# Fitting a nanobody to a YlxR family protein

The surface this nanobody covers is a patch of helices and connecting loops on a YlxR family protein from Eubacteriales, where charged side chains lie among nonpolar ones.

Target sequence: MAQKPKPQKKIPQRKCVGCAERREKRELIRVVRLPDQGGVVLDDTGKKAGRGAYLCRNPACLKKALKARRLQNALECEIPPEVCEALTNEITKAAQSVIQNEDTKKGAPVSRVANRTPEKK

Starting nanobody: QVQLVESGGGLVQAGGSLRLSCAASGSTFGIHMMGWYRQAPGKQRDFLAVIYDDGSTYYADSVKGRFTISRDNAKNTAYLQMNSLKVEDTAVYYCAALTLSRIISFYWGQGTQVTVSS

Modelled complex:
């Protein structure tokens, strides 16, 4: 009895601005334009204030969103290349974390951001 | 694989002008953005300008009005025209490119020195 009423749609779904597929919100990551000129960041909690858009946790969806300007249009701002690099790196990390926890259903192979380990310090 | 080669750096007097070039070679299909950054000694790398494959541009406030980015898509080359140079523009200037072909890749050039003397 208690286990029945929820099976159809118990987890909210959102549309990825990259591939346009609806997925459970937890499978997506939110990109948000922070208020007060705070810039564009990933929102791991879903609770950051600002205009947001959702993406699958893979670089292919970020690629589509950038190329077709779907991310820029959803956030109503331009995204400088440095921020695009940062978003790419964070999505690559998130994809690897999901792969370690559950390695299924992602379709095409996930690829890394090209050879990046800057000299710093 | 994309390689970026900057050229056009050098020594210039304050108030002068300099034009940097960044030629991309290799697998250049899918270059979506090309951009310019700079790093002065002891400072973080700063964004300067970006140009998209459709020709749209965006500039950092610090160089708006003095610097102009342009692109020749047939040659996969970006240019940075720098006018009214100041001593504080002295830095290593880096080209960057973002490719959106089969994978997302971000590439840096090796940098070219620009020195502005008073």
């Amino acid at each position: 009895m208690a286990q029945k009423p929820k099976p159809q749609k118990k987890i909210p779904q959102r549309k990825c601005v990259g591939c346009a597929e609806r997925r459970e919100k937890r499978e997506l990551i939110r990109v948000v334009r922070l208020p007060d000129q705070g810039g564009v960041v990933l929102d791991d909690t879903g609770k950051k204030a600002g205009r947001g858009a959702y993406l699958c946790r893979n670089p292919a969806c970020l690629k589509k969103a950038l190329k077709a300007r779907r991310l820029q249009n959803a956030l109503e701002c331009e995204i400088p290349p440095e921020v695009c690099e940062a978003l790419t790196n964070e999505i690559t990390k998130a994809a690897q974390s999901v792969i370690q926890n559950e390695d299924t259903k992602k379709g095409a192979p996930v690829s890394r951001v090209a050879n990046r380990t800057p000299e710093k310090k | 694989q994309v390689q970026l080669v900057e050229s056009g750096g050098g020594l210039v007097q304050a108030g002068g002008s300099l034009r940097l070039s960044c030629a991309a070679s290799g697998s250049t299909f899918g270059i979506h953005m090309m951009g310019w950054y700079r790093q002065a000694p002891g400072k973080q790398r700063d964004f300067l300008a970006v140009i998209y494959d459709d020709g749209s541009t965006y500039y950092a406030d610090s160089v708006k009005g003095r610097f102009t980015i342009s692109r020749d898509n047939a040659k996969n080359t970006a240019y940075l025209q720098m006018n009214s140079l100041k001593v504080e523009d002295t830095a290593v200037y880096y080209c960057a490119a973002l490719t959106l072909s089969r994978i997302i890749s971000f590439y840096w050039g090796q940098g070219t020195q620009v020195t502005v003397s008073s």

All structures and binding outcomes here are computed predictions, and none has been measured. Residues are numbered sequentially along each chain, not by an antibody scheme. Every edit is to the nanobody, and each mutant is built from and compared with the baseline, the best design so far.

## CDR2 and the neighboring loops

Problem: Tyr52 in CDR2 packs against target Glu78 and hydrogen-bonds to it and to the Ile79 backbone. What does Tyr52→Leu do?

Solution: The mutant is predicted to bind more weakly, with no reliable pose. Leucine cannot form side-chain hydrogen bonds and lacks the ring's reach, either of which may matter.

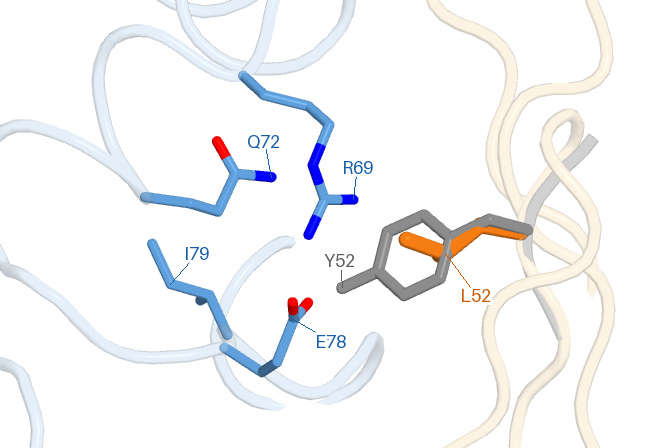
Tyr52→Leu near target Arg69, Gln72, Glu78 and Ile79, with the old side chain gray, the new one orange and target residues blue. These views use one predicted model apiece and draw its polar contacts as dashes; the text follows the consensus of the predictions, so the two can differ.

Problem: In CDR3, Arg102 grazes target Lys63, Phe106 packs against target Pro81 and Glu85, and Ile103 and Ser105 make no lasting contact. What follows from Arg102→Lys, Ile103→Tyr, Ser105→Tyr and Phe106→Leu together?

Solution: They are predicted to destabilize the complex, leaving its arrangement uncertain. Losing the Phe106 ring could contribute, but the effects cannot be separated.

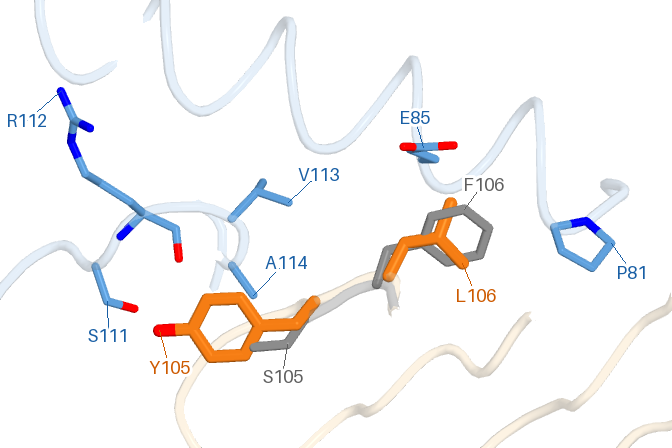
Phe106→Leu and Ser105→Tyr, with target Pro81, Glu85 and Ser111 through Ala114.

Problem: His32 in CDR1 hydrogen-bonds to the backbone of target Leu66, while Asp53 (CDR2), Ser105 and Tyr107 (CDR3) have no steady partners. How does a mutant with His32→Trp, Asp53→Tyr, Ser105→Met and Tyr107→Gly fare?

Solution: Weaker binding is predicted, and no dependable pose emerges. Three larger side chains and a flexible glycine may disturb the loops, though no single edit can be blamed.

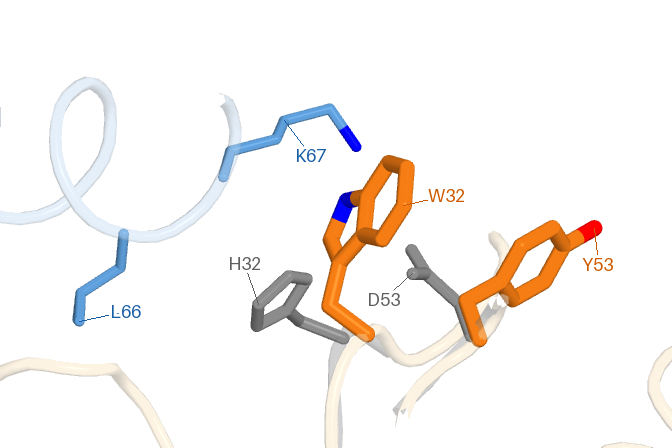
His32→Trp and Asp53→Tyr, with target Leu66 and Lys67.

Problem: What if Tyr52→Ala trims the side chain that meets target Glu78 and Ile79?

Solution: This mutant is predicted to bind more weakly and has no well-defined pose. Alanine, like leucine, probably cannot replace the ring and its hydroxyl.

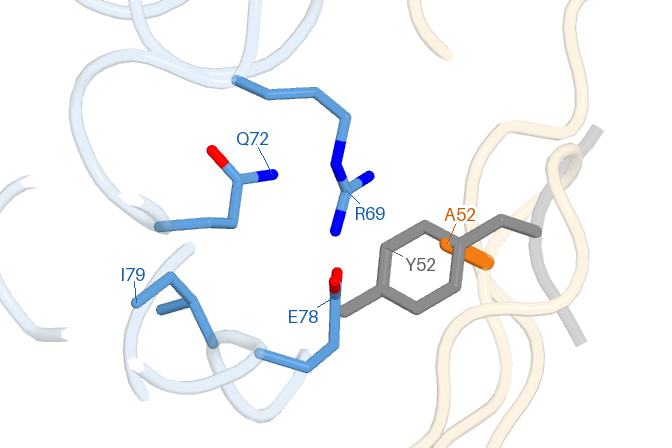
Tyr52→Ala, with target Arg69, Gln72, Glu78 and Ile79.

## Around CDR3

Problem: Ser105 has no steady contact with the target. Does Ser105→Met matter on its own?

Solution: It is predicted to destabilize the complex, and the pose becomes uncertain. The contacts do not explain why.

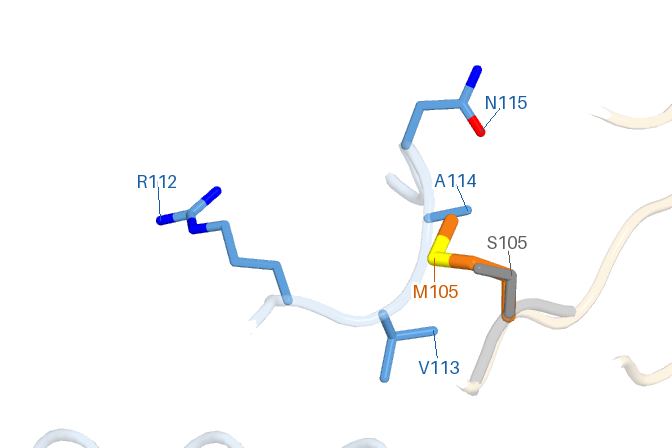
Ser105→Met, with target Arg112 through Asn115.

Problem: Arg102 only brushes target Lys63. What is the effect of Arg102→Pro?

Solution: The mutant is predicted to bind more tightly and becomes the baseline. Pro102 also just brushes Lys63, but the pose shifts. Binder Tyr37 trades target Glu82 for Pro81, binder Phe47 and Val50 gain packing on target Glu78, and binder Met33 leaves target Cys84. Proline may stiffen the loop, and it removes a positive charge near a lysine.

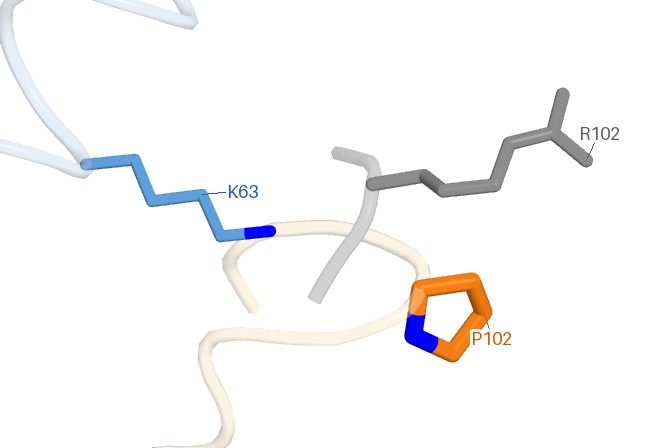
Arg102→Pro, with target Lys63.

Problem: Ile104 in CDR3 now packs against target Leu62 and Lys63. What happens with Ile104→Gly?

Solution: Much weaker binding is predicted, without a credible pose. Glycine probably leaves a gap against the helix where a nonpolar side chain sat.

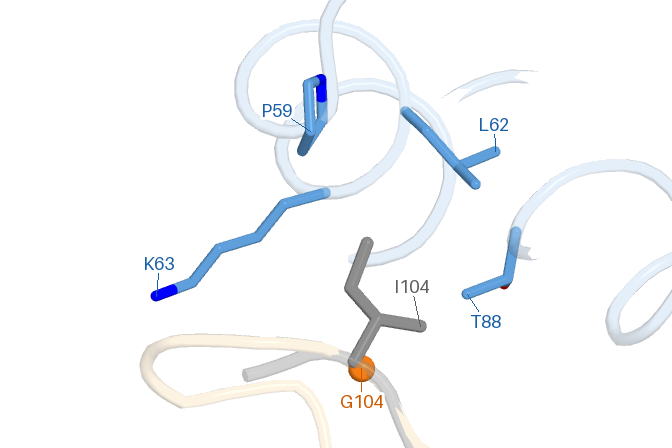
Ile104→Gly, with target Pro59, Leu62, Lys63 and Thr88.

Problem: Tyr52 now packs on target Arg69 and hydrogen-bonds to Gln72 and Glu78. Binder Phe106 rests on target Pro81 and Glu85, while Asp54 and Ser56 in CDR2 lack steady contacts. What do Tyr52→Thr, Asp54→Glu, Ser56→Gln and Phe106→Tyr do together?

Solution: They are predicted to destabilize the complex greatly, and no trustworthy pose remains. Losing Tyr52 is a plausible cause, given the earlier mutants, but is not isolated here.

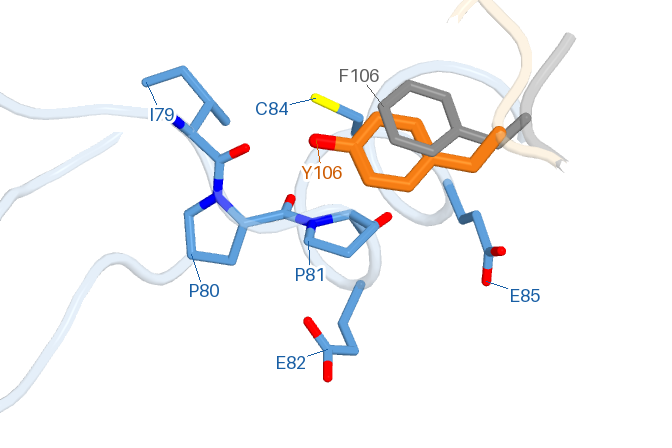
Phe106→Tyr, with target Ile79 through Glu82, Cys84 and Glu85.

Problem: His32 now packs on target Lys67, and Ile104 on target Leu62 and Lys63. Gly30 (CDR1) and Ile103 hold no steady contact. How do Gly30→Ser, His32→Tyr, Ile103→Thr and Ile104→Pro change binding?

Solution: Tighter binding is predicted, so all four edits enter the baseline. In a shifted pose, Pro104 packs against target Pro59, Thr88 and Ile91, while the other three edited residues make no steady contact. Salt bridges form from binder Arg45 to target Glu82 and from binder Asp53 to target Lys63. Binder Tyr52 moves from target Arg69 and Gln72 to Lys67, and binder Val50 leaves target Glu78. The new packing and charge pairs may explain the gain, but the credit belongs to the set.

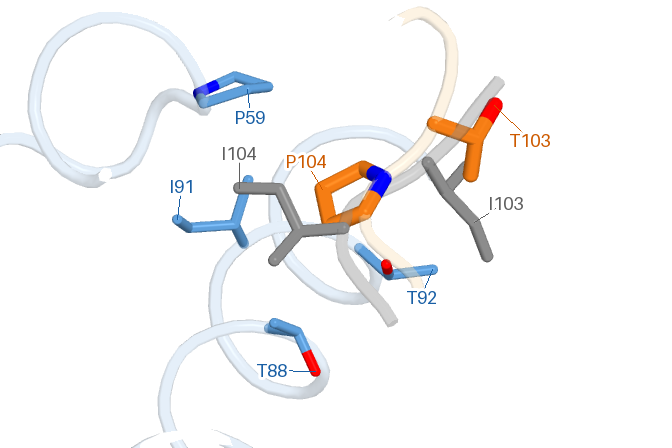
Ile104→Pro and Ile103→Thr, with target Pro59, Thr88, Ile91 and Thr92.

## Beside the target's lysines

Problem: Tyr52 lies against target Lys67. What does a negative charge here, Tyr52→Glu, do?

Solution: The mutant is predicted to bind far more weakly and finds no convincing pose. A possible charge pair apparently cannot replace a ring lying along the lysine's carbon chain.

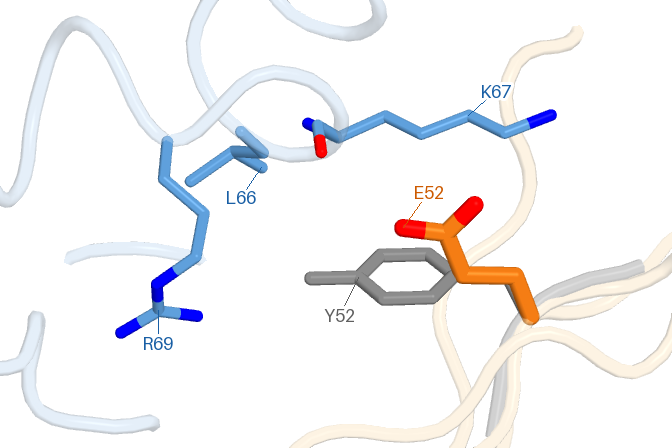
Tyr52→Glu, with target Leu66, Lys67 and Arg69.

Problem: Met33 in CDR1 no longer touches the target consistently. What comes of Met33→Phe?

Solution: This edit is predicted to stabilize the complex greatly and joins the baseline. Phe33 packs against target Lys63 and Lys67. An aromatic face probably suits their long carbon chains and may also attract their positive ends.

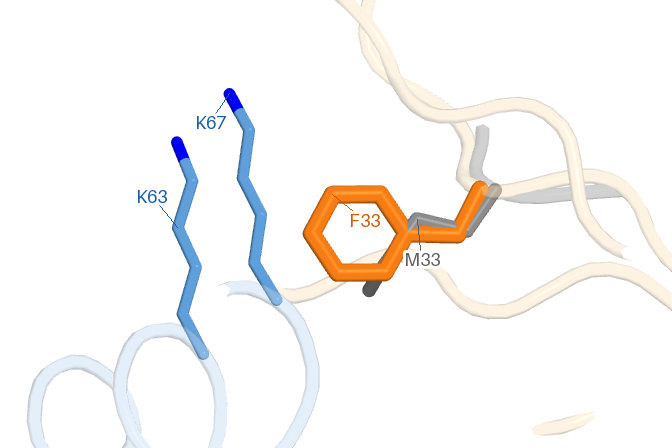
Met33→Phe, with target Lys63 and Lys67.

## The helical face and the CDR1 loop

Problem: Pro104 packs against target Pro59, Thr88 and Ile91, and its backbone hydrogen-bonds to Thr92. How does Pro104→Ser fare?

Solution: Binding is predicted to be much weaker, with the pose unresolved. Like glycine, serine probably offers too little nonpolar surface, and it also frees the backbone.

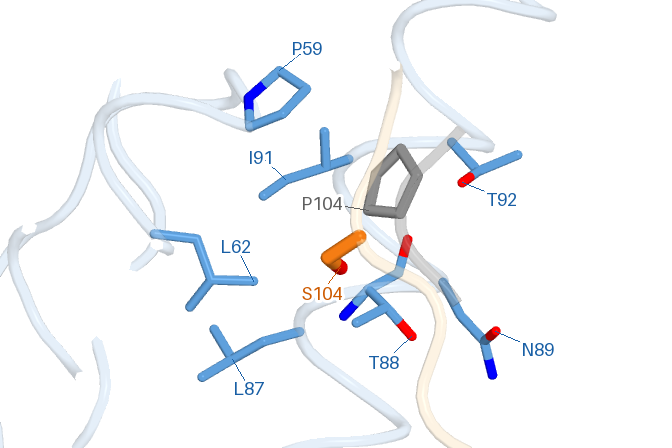
Pro104→Ser, with target Pro59, Leu62, Thr88, Ile91 and Thr92.

Problem: Phe29 in CDR1 makes no steady target contact. What does Phe29→Ser do?

Solution: It is predicted to destabilize the complex severely. Ser29 makes no steady contact either, yet the nanobody takes a different pose. Contacts give no explanation, though phenylalanine here often supports CDR1 from within.

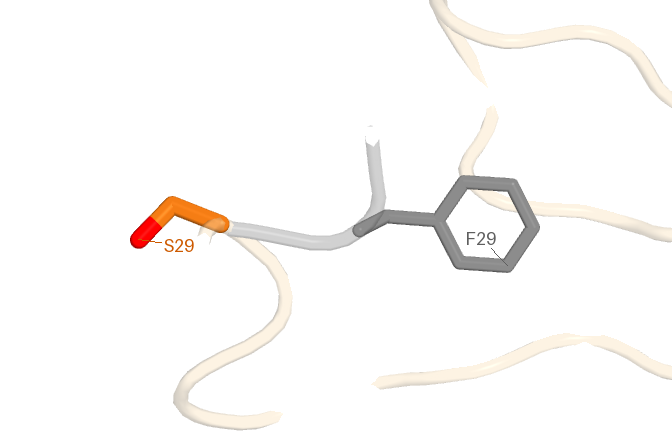
Phe29→Ser, with no target residue close enough to be drawn.

Problem: Phe106 covers target Pro81, Cys84 and Glu85. What is the result of Phe106→Leu alone?

Solution: The mutant is predicted to bind much more weakly. Leu106 keeps only Glu85, and as the pose shifts, binder Leu100 loses target Leu62 and binder Pro104 loses target Ile91. The broad ring seems to help seat the rest of CDR3.

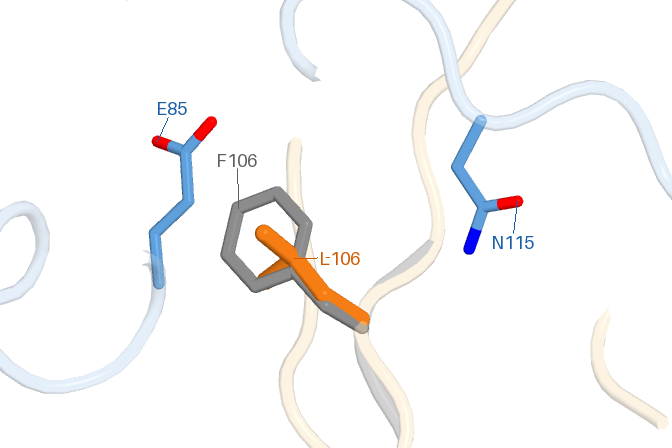
Phe106→Leu, with target Glu85 and Asn115.

## The positively charged patch

Problem: Phe33 spans target Lys63 and Lys67. How does Phe33→Leu compare?

Solution: A large destabilization of the complex is predicted. Leu33 reaches only Lys63, and binder Asp53 loses a salt bridge to target Lys67. With methionine also inferior, the ring's shape appears to matter beyond hydrophobicity.

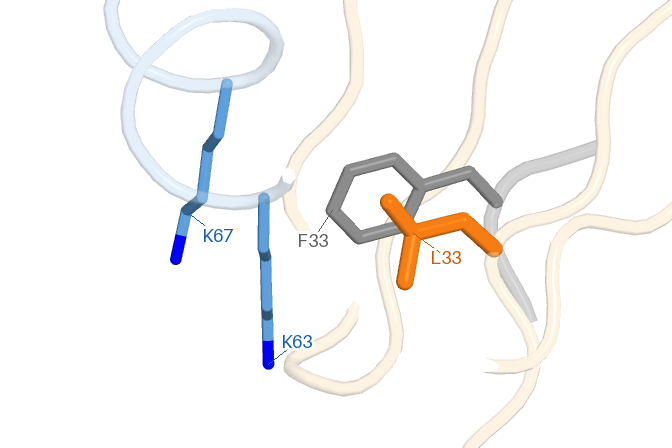
Phe33→Leu, with target Lys63 and Lys67.

Problem: Asp53 forms salt bridges with target Lys63 and Lys67. What follows from Asp53→Gly?

Solution: The prediction is far weaker binding. Gly53 has no steady contact, and the shifted pose also separates binder Phe33, Arg45 and Phe47 from target Lys67, Glu82 and Glu78, respectively. The carboxylate probably helps hold the whole arrangement in register.

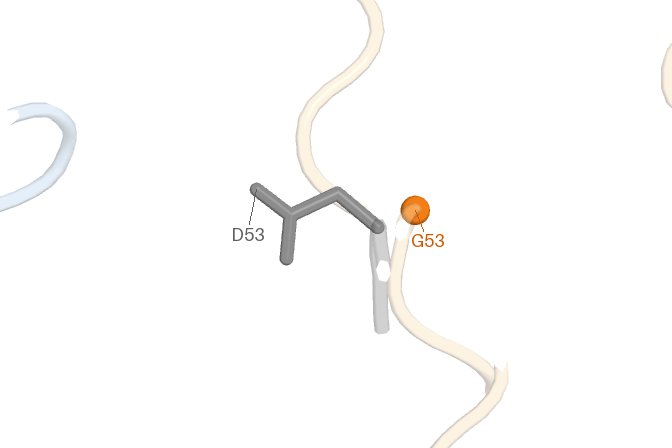
Asp53→Gly, with no target residue close enough to be drawn.

Problem: Tyr58 in CDR2 packs against target Arg69. What does Tyr58→Leu change?

Solution: The mutant is predicted to bind much more weakly. Leu58 still packs on Arg69, so the contacts alone do not account for this. A ring may suit arginine's flat, charged end better.

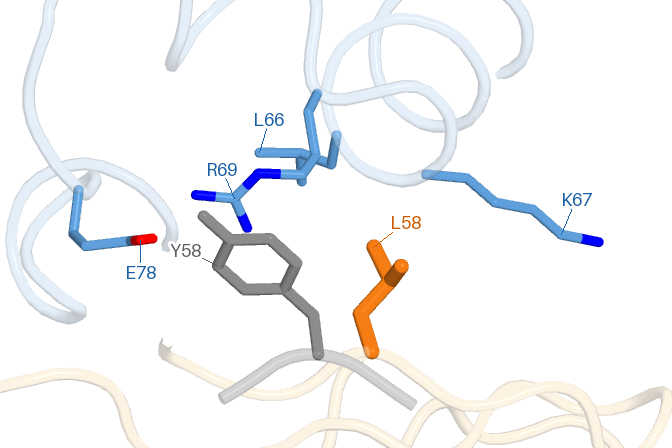
Tyr58→Leu, with target Leu66, Lys67, Arg69 and Glu78.

Problem: Tyr52 packs on target Lys67 and now hydrogen-bonds to Arg69. What happens with Tyr52→Asp?

Solution: The edit is predicted to destabilize the complex sharply, leaving no reliable pose. Every replacement tried here lacks the ring and does worse, suggesting that neither charge nor aliphatic bulk substitutes for tyrosine.

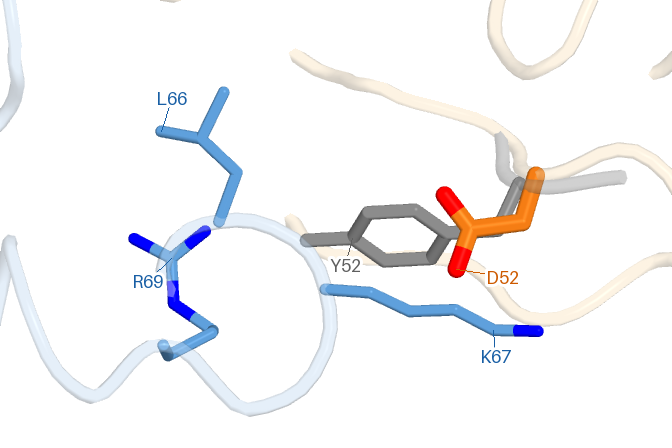
Tyr52→Asp, with target Leu66, Lys67 and Arg69.

## The whole interface

The best design carries Gly30→Ser, His32→Tyr, Met33→Phe, Arg102→Pro, Ile103→Thr and Ile104→Pro. It is predicted to bind far more tightly than the starting nanobody, with a confidently modelled interface.

Final nanobody: QVQLVESGGGLVQAGGSLRLSCAASGSTFSIYFMGWYRQAPGKQRDFLAVIYDDGSTYYADSVKGRFTISRDNAKNTAYLQMNSLKVEDTAVYYCAALTLSPTPSFYWGQGTQVTVSS

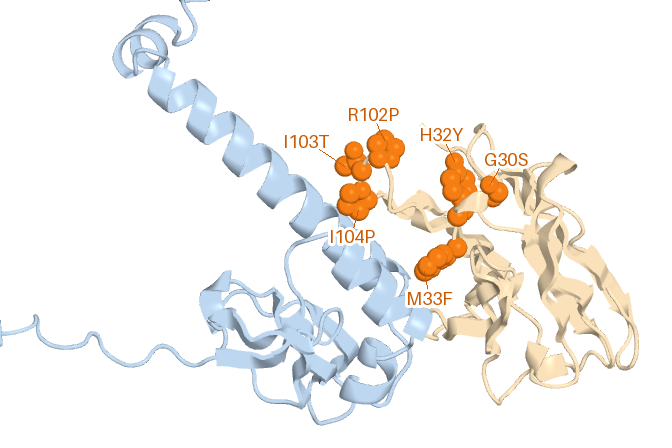
The final complex, with the target pale blue, the binder pale orange and side chains that differ from the start as orange spheres.

Against target Lys63, Lys67 and Arg69, the predictions favor aromatic rings at binder positions 33, 52 and 58, with an acid at 53. Binder Asp54 adds another salt bridge to target Lys67. In CDR3, they favor proline over arginine at 102, a nonpolar residue such as proline at 104 against target Pro59, Thr88 and Ile91, and phenylalanine at 106 over target Pro81, Cys84 and Glu85.

Other binder contacts were never edited directly: Leu100 packs on target Leu62 and Lys63, while framework Tyr37, Arg45, Phe47 and Trp108 cover target Glu78, Pro81 and Glu82, with Arg45 supplying a salt bridge.

The predictions argue against swapping the contacting rings for leucine, putting an acid at 52, removing the acid at 53, or placing glycine or serine at 104. They also favor keeping binder Phe29 and avoiding methionine at 105, although neither position shows a steady target contact.